# Substitutions in a minibinder against a DUF721 domain-containing protein

The target was a DUF721 domain-containing protein from Rhodobacterales.

Target sequence: MPVSGTLWHVRREGARLTLARHLPARFDIAAETILPHAARERVAQQVRQDIWRALARQRGFSPVVEVTAGADGLAVRAGGRVATARFDRSGLEARIAEVLEAPANRRRWVRMAGGVRG

Starting binder sequence: QDEELSPKTVKSIRSFLERYANRLGMKIPKKFTKRVVRNQIKEIKKLMKKYKNNPIKKTIARILYKKLKRALQ

Computed backbone of the complex, before any changes:
């Protein structure tokens, strides 16, 4: 339950929302997906939780989630910083992609974000 | 000569294209050889430029590009 006392940085730049634990918001590792329309910040929070849990064992990992609204959905980029000299970039990105592609995760994220909202 | 990619790799690319090819304006090839994949990479590079200001299509194109590049490694 670390989330209740943890500060997260949120930045809104037009259609783009960026959620990061630490600044600067940087992607040393990333994977991307597309979701149906839903509340951007709620999607970012849901994705962040699952990415953070999935990469909990990676030393120096600091999550970043970027959600950009488009005409027919949301573009989601998830991953973050890895502040270590060595890390398995391709393996970590594959793990992030697995989280983003899991149907159960995708259904939950959209449902918990309330579907399409203005 | 048969240069078709592994069944696992083909399934990953084909499944993605079945979902998104219409949005990208791409056709789904019947076979996925290294030659076909190289041609698709050329096409997707053009689409990433075309969709520079469309964040959804740009993202779809970028995901496919990564899949195609990985398939040639």
């Amino acid at each position: 339950m670390p989330v209740s006392g943890t500060l997260w940085h949120v930045r809104r730049e037009g259609a783009r929302l960026t959620l990061a634990r630490h600044l600067p918001a940087r992607f040393d590792i990333a994977a991307e997906t597309i979701l149906p329309h839903a509340a951007r910040e709620r999607v970012a929070q849901q994705v962040r939780q699952d990415i953070w849990r999935a990469l909990a064992r990676q030393r120096g990992f600091s999550p970043v989630v970027e959600v950009t609204a488009g005409a027919d959905g949301l573009a989601v980029r998830a991953g973050g910083r890895v502040a270590t000299a060595r890390f398995d970039r391709s393996g970590l990105e594959a793990r992030i992609a697995e989280v983003l592609e899991a149907p159960a995760n995708r259904r939950r994220w959209v449902r918990m974000a309330g579907g399409v909202r203005g | 000569q048969d240069e078709e990619l592994s069944p696992k790799t083909v399934k990953s690319i084909r499944s993605f294209l079945e979902r998104y090819a219409n949005r990208l304006g791409m056709k789904i090839p019947k076979k996925f050889t290294k030659r076909v994949v190289r041609n698709q990479i050329k096409e997707i590079k053009k689409l990433m430029k075309k969709y520079k200001n469309n964040p959804i299509k740009k993202t779809i194109a970028r995901i496919l590009y990564k899949k195609l590049k990985r398939a040639l490694q």

All structures and outcomes described here were predicted by computation rather than measured.

## Candidate 1: I56F

I56F ranked lower than the starting design, which was retained. In binder helix 3, I56 had packed against target I34, G70, G73, L74 and A75. Phenylalanine reached D72 but left I34, and binder R62 lost its salt bridge to target E32. The ring may have fitted this strand surface less well than a branched aliphatic chain.

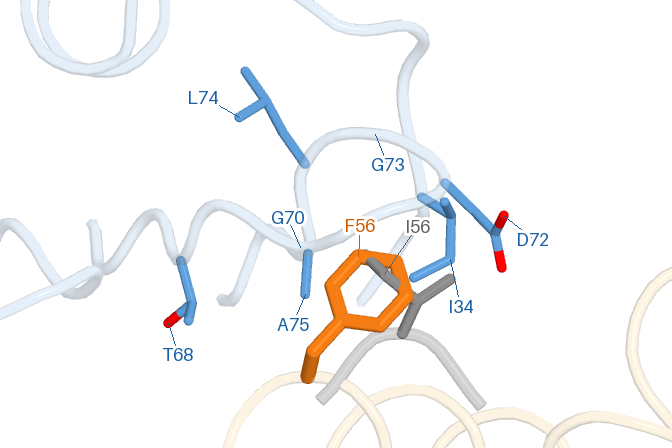
I56F near target I34, G70, D72 and A75, with the old side chain gray, the new one orange and target residues blue. Only one of the repeated predictions is pictured each time, with dashes for its possible hydrogen bonds; only those that persist from model to model count as bonds in the text.

## Candidate 2: T59I

T59I gave a large predicted loss and was discarded. Binder T59, in helix 3, had rested on target E32, I34 and A75, whereas the variant could not be placed reliably. Isoleucine may have been too long for this space.

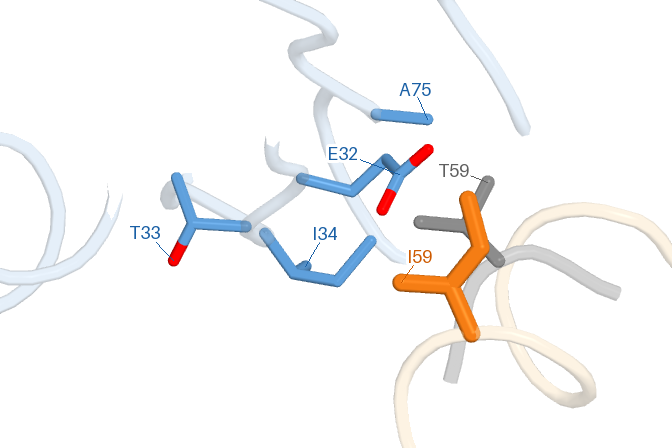
T59I with target E32, T33, I34 and A75.

## Candidate 3: F16V

F16V was predicted to improve binding and became the best design so far. Neither side chain at this helix 1 position touched the target consistently, but binder Y20 gained a hydrogen bond to target T33 and packing against I34. Removing the bulky ring may have let the helix settle closer.

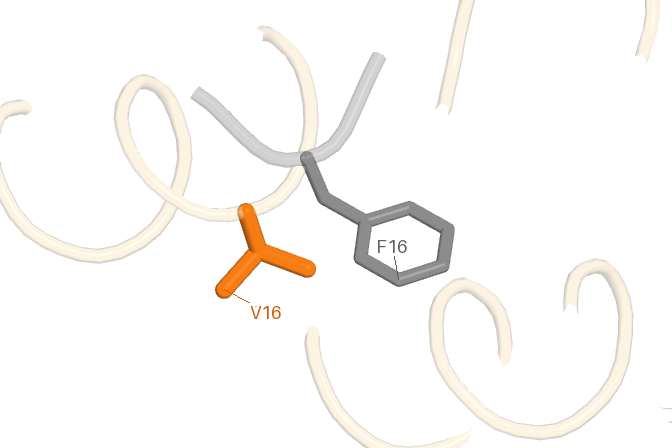
F16V, with no target residue near enough to be drawn.

## Candidate 4: R70Y

R70Y left the ranking essentially unchanged and was not adopted. Near the end of binder helix 3, arginine had only grazed target S90 and A94, and tyrosine only grazed E93, consistent with a peripheral position.

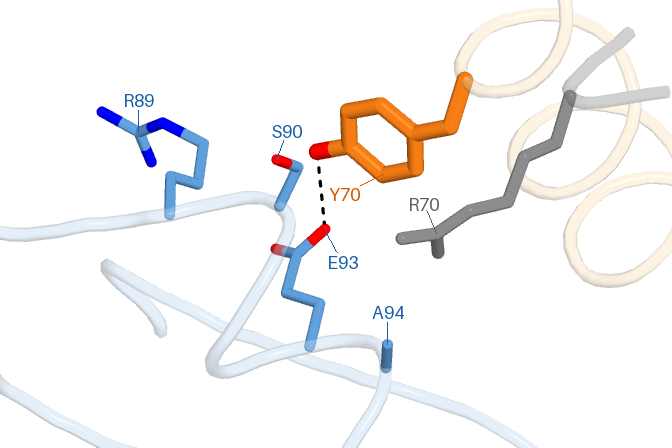
R70Y beside target S90, E93 and A94.

## Candidate 5: I56T/R70L

I56T/R70L ranked level with the best design so far and was set aside. The smaller T56 still packed on target I34, G73 and L74, while L70 made no lasting contact. Binder K66 switched its salt bridge from target E32 to E93, and binder R23 lost its bridge to target D72, with no evident net cost.

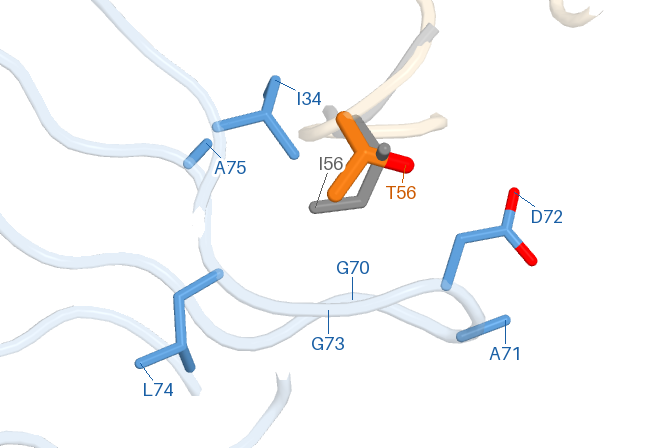
I56T with target I34, G70, G73, L74 and A75.

## Candidate 6: R19M

R19M had no appreciable predicted effect and was not kept. In binder helix 1, R19 had packed against target R106, bringing positive charges together. Methionine gave up that contact, so lost packing and relieved repulsion may have offset each other.

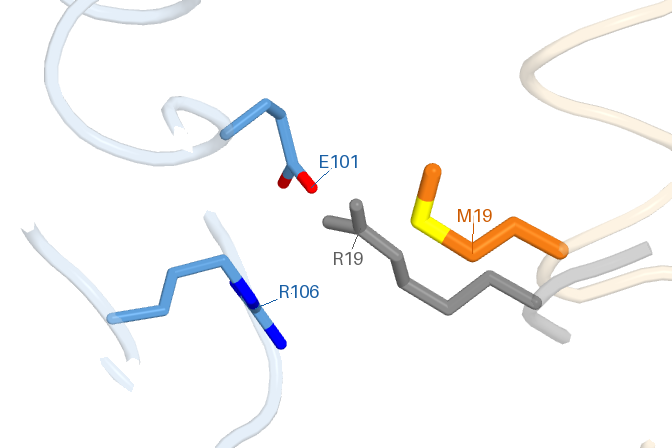
R19M near target E101 and R106.

## Candidate 7: I63Y

I63Y was predicted to impair binding severely and was rejected. Binder I63, in helix 3, had lain against target E32 and T33, but no dependable complex was obtained with tyrosine. The large ring probably could not fit against the strand.

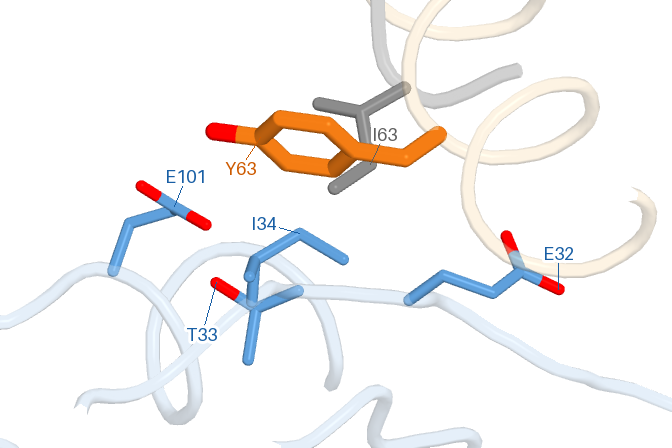
I63Y with target E32, T33 and I34.

## Candidate 8: I63G

I63G ranked far lower and was dropped. Glycine barely reached target E32 and lost T33, although binder Y20 gained a hydrogen bond to target E101. Glycine removes packing surface and tends to destabilize helices. Together with I63Y, this suggested a need for a medium-sized hydrophobic side chain.

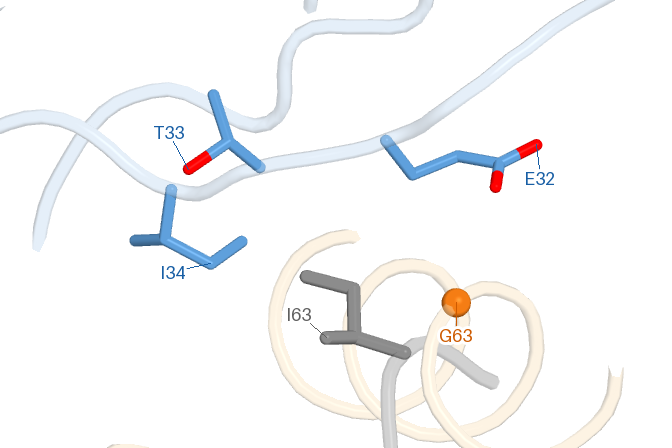
I63G beside target E32, T33 and I34.

## Candidate 9: R19P/R23I

R19P/R23I produced a predicted loss and was not carried forward. In binder helix 1, R23 had formed a salt bridge with target D72 and a hydrogen bond to its backbone, neither of which an isoleucine side chain can make. P19 left target R106, and binder Y20 lost its hydrogen bond to target T33 and its packing on I34. This candidate alone could not separate the two substitutions.

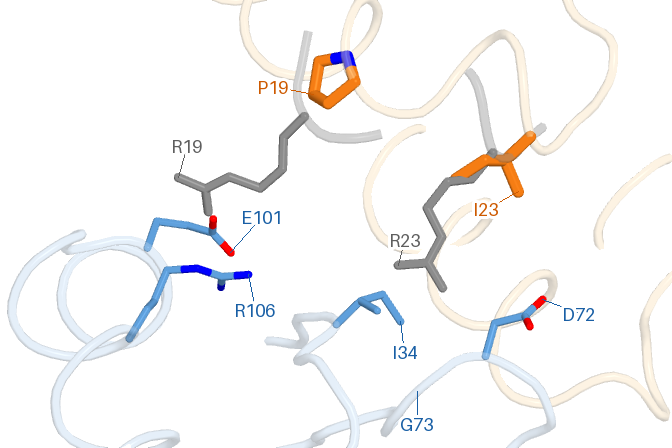
R19P/R23I with target I34, D72, E101 and R106.

## Candidate 10: I60V/R70Y

I60V/R70Y made little difference to the ranking and was not retained. In binder helix 3, V60 preserved the packing on target I34, while Y70 packed on S90 and hydrogen-bonded to E93. Binder Y20 exchanged its T33 hydrogen bond and I34 packing for a hydrogen bond to target E101. These gains and losses may have balanced.

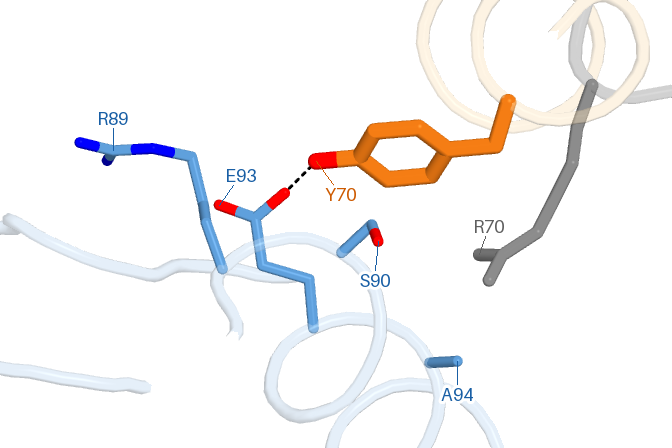
R70Y with target R89, S90, E93 and A94.

## Candidate 11: R19P

R19P alone was predicted to be neutral and was not adopted. Like methionine, proline gave up the contact with target R106. Its tolerance, despite proline's tendency to disrupt helices, implicated R23I in the loss for candidate 9, either alone or in combination with P19.

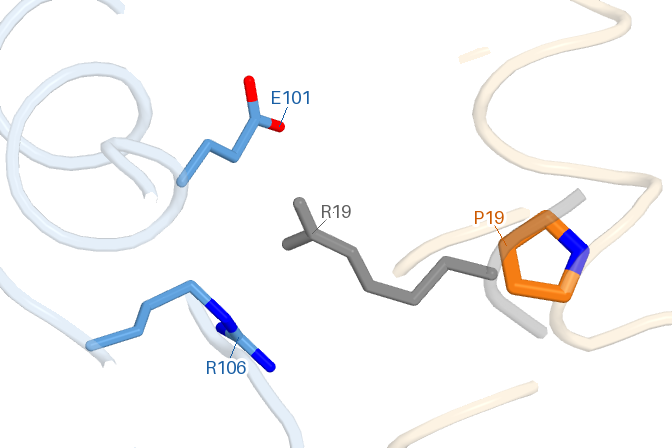
R19P near target E101 and R106.

## Candidate 12: Y20I/I63M

Y20I/I63M ranked far below the best design so far and was discarded. Binder Y20 had hydrogen-bonded to target T33 and the I34 backbone while packing on I34, and binder I63 had covered target E32 and T33. The variant had no reliable binding arrangement. Isoleucine lacks tyrosine's hydroxyl and methionine is longer and more flexible than isoleucine, so either substitution could have been responsible.

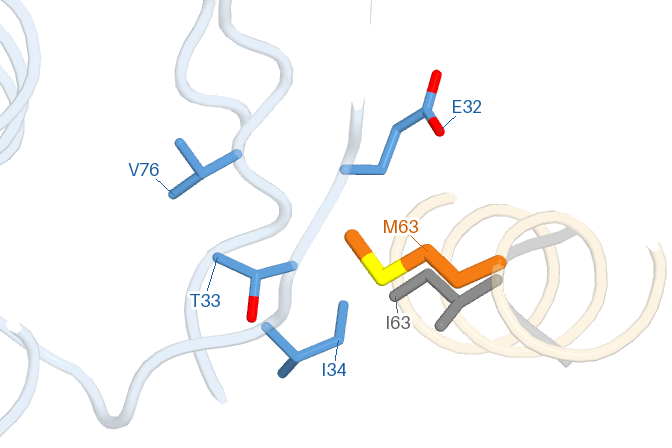
I63M near target E32, T33 and I34, with the variant overlaid on the earlier design's pose.

## Candidate 13: T59V

T59V was predicted to impair binding and was not kept. Valine, similar to threonine in size but nonpolar, still packed on target E32 and I34 but lost A75. Binder I56 also lost target G70, G73 and L74, suggesting that this end of helix 3 sat less closely on the strands.

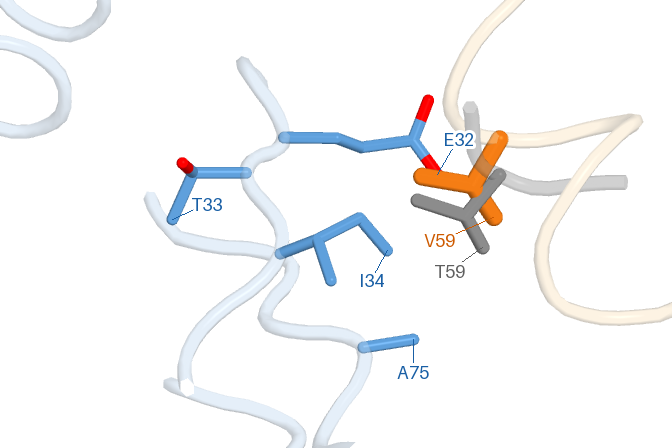
T59V with target E32, T33, I34 and A75.

## Candidate 14: R19H

R19H ranked about the same as the best design so far, which stayed in place. Histidine made no persistent target contact. As with methionine and proline, the binder seemed not to depend on the arginine's contact with target R106.

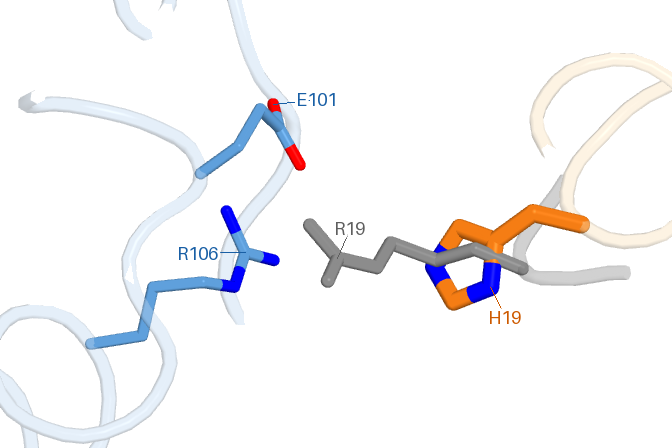
R19H beside target E101 and R106.

## Candidate 15: S15R/P55F

S15R/P55F gave a predicted gain and joined F16V in the best design so far. In binder helix 1, S15 had made no regular contact, whereas R15 brushed target E101 and P103. In helix 3, P55 had packed on target T68, and the broader F55 covered both T68 and A75. Binder I56 lost target L74 and A75, and binder T59 also lost A75. Coverage by the ring may have helped, but neither substitution was tested alone.

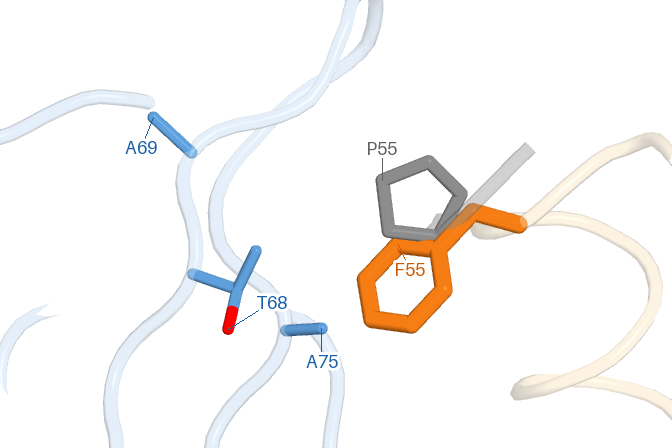
P55F with target T68, A69 and A75.

## Candidate 16: T59V

T59V, now made on the design carrying S15R/P55F, ranked higher and was kept. Threonine had packed on target E32 and I34, and valine added A75, the contact it had lost in candidate 13. Binder K67 gained packing and a salt bridge with target E101, while binder R19 lost its bridge to that residue. The preceding substitutions may have shifted helix 3 so that a methyl group fitted better than threonine's hydroxyl.

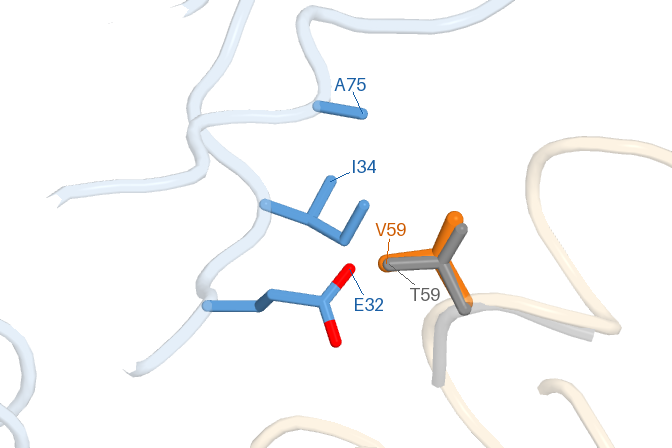
T59V beside target E32, I34 and A75.

## Final design

The best design overall carried S15R/F16V/P55F/T59V. It ranked far higher than the starting design, and its interface was predicted with confidence.

Final binder sequence: QDEELSPKTVKSIRRVLERYANRLGMKIPKKFTKRVVRNQIKEIKKLMKKYKNNFIKKVIARILYKKLKRALQ

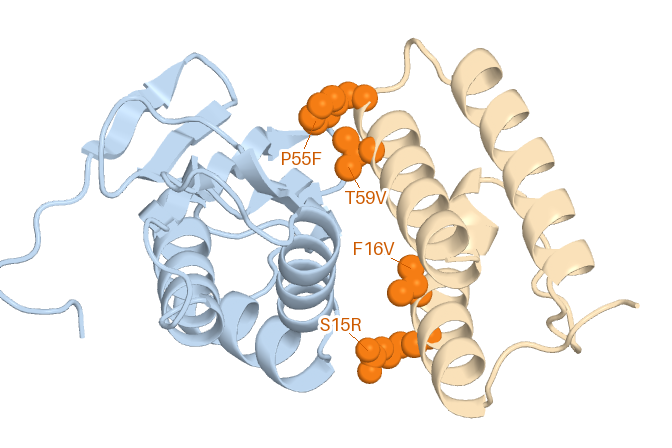
The final complex, with the target pale blue, the binder pale orange and side chains that differ from the start as orange spheres.

## What the predictions favored

The predictions favored close packing of binder helix 3 on the target strands bearing E32, T33, I34, T68, G70 and A75. Binder position 63 was best served by isoleucine, with tyrosine and glycine both strongly disfavored. Position 59 called for a small branched side chain: isoleucine was strongly disfavored, and valine surpassed threonine only once S15R/P55F was present. Phenylalanine was accommodated at position 55, alongside R15, but ranked below isoleucine at 56.

In binder helix 1, the predictions favored valine over phenylalanine at 16. They also supported keeping Y20 for hydrogen bonding at target T33 and I34, and R23 opposite target D72, although both were replaced only in pairs and some of their contacts were lost in neutral candidates. In the final model, binder R62 and K67 supplied further positive charges for target E32 and E101. Binder positions 19 and 70 tolerated varied side chains without a predicted gain. The clearest changes to avoid were added bulk at binder positions 56, 59 and 63, and removal of the side chain at 63.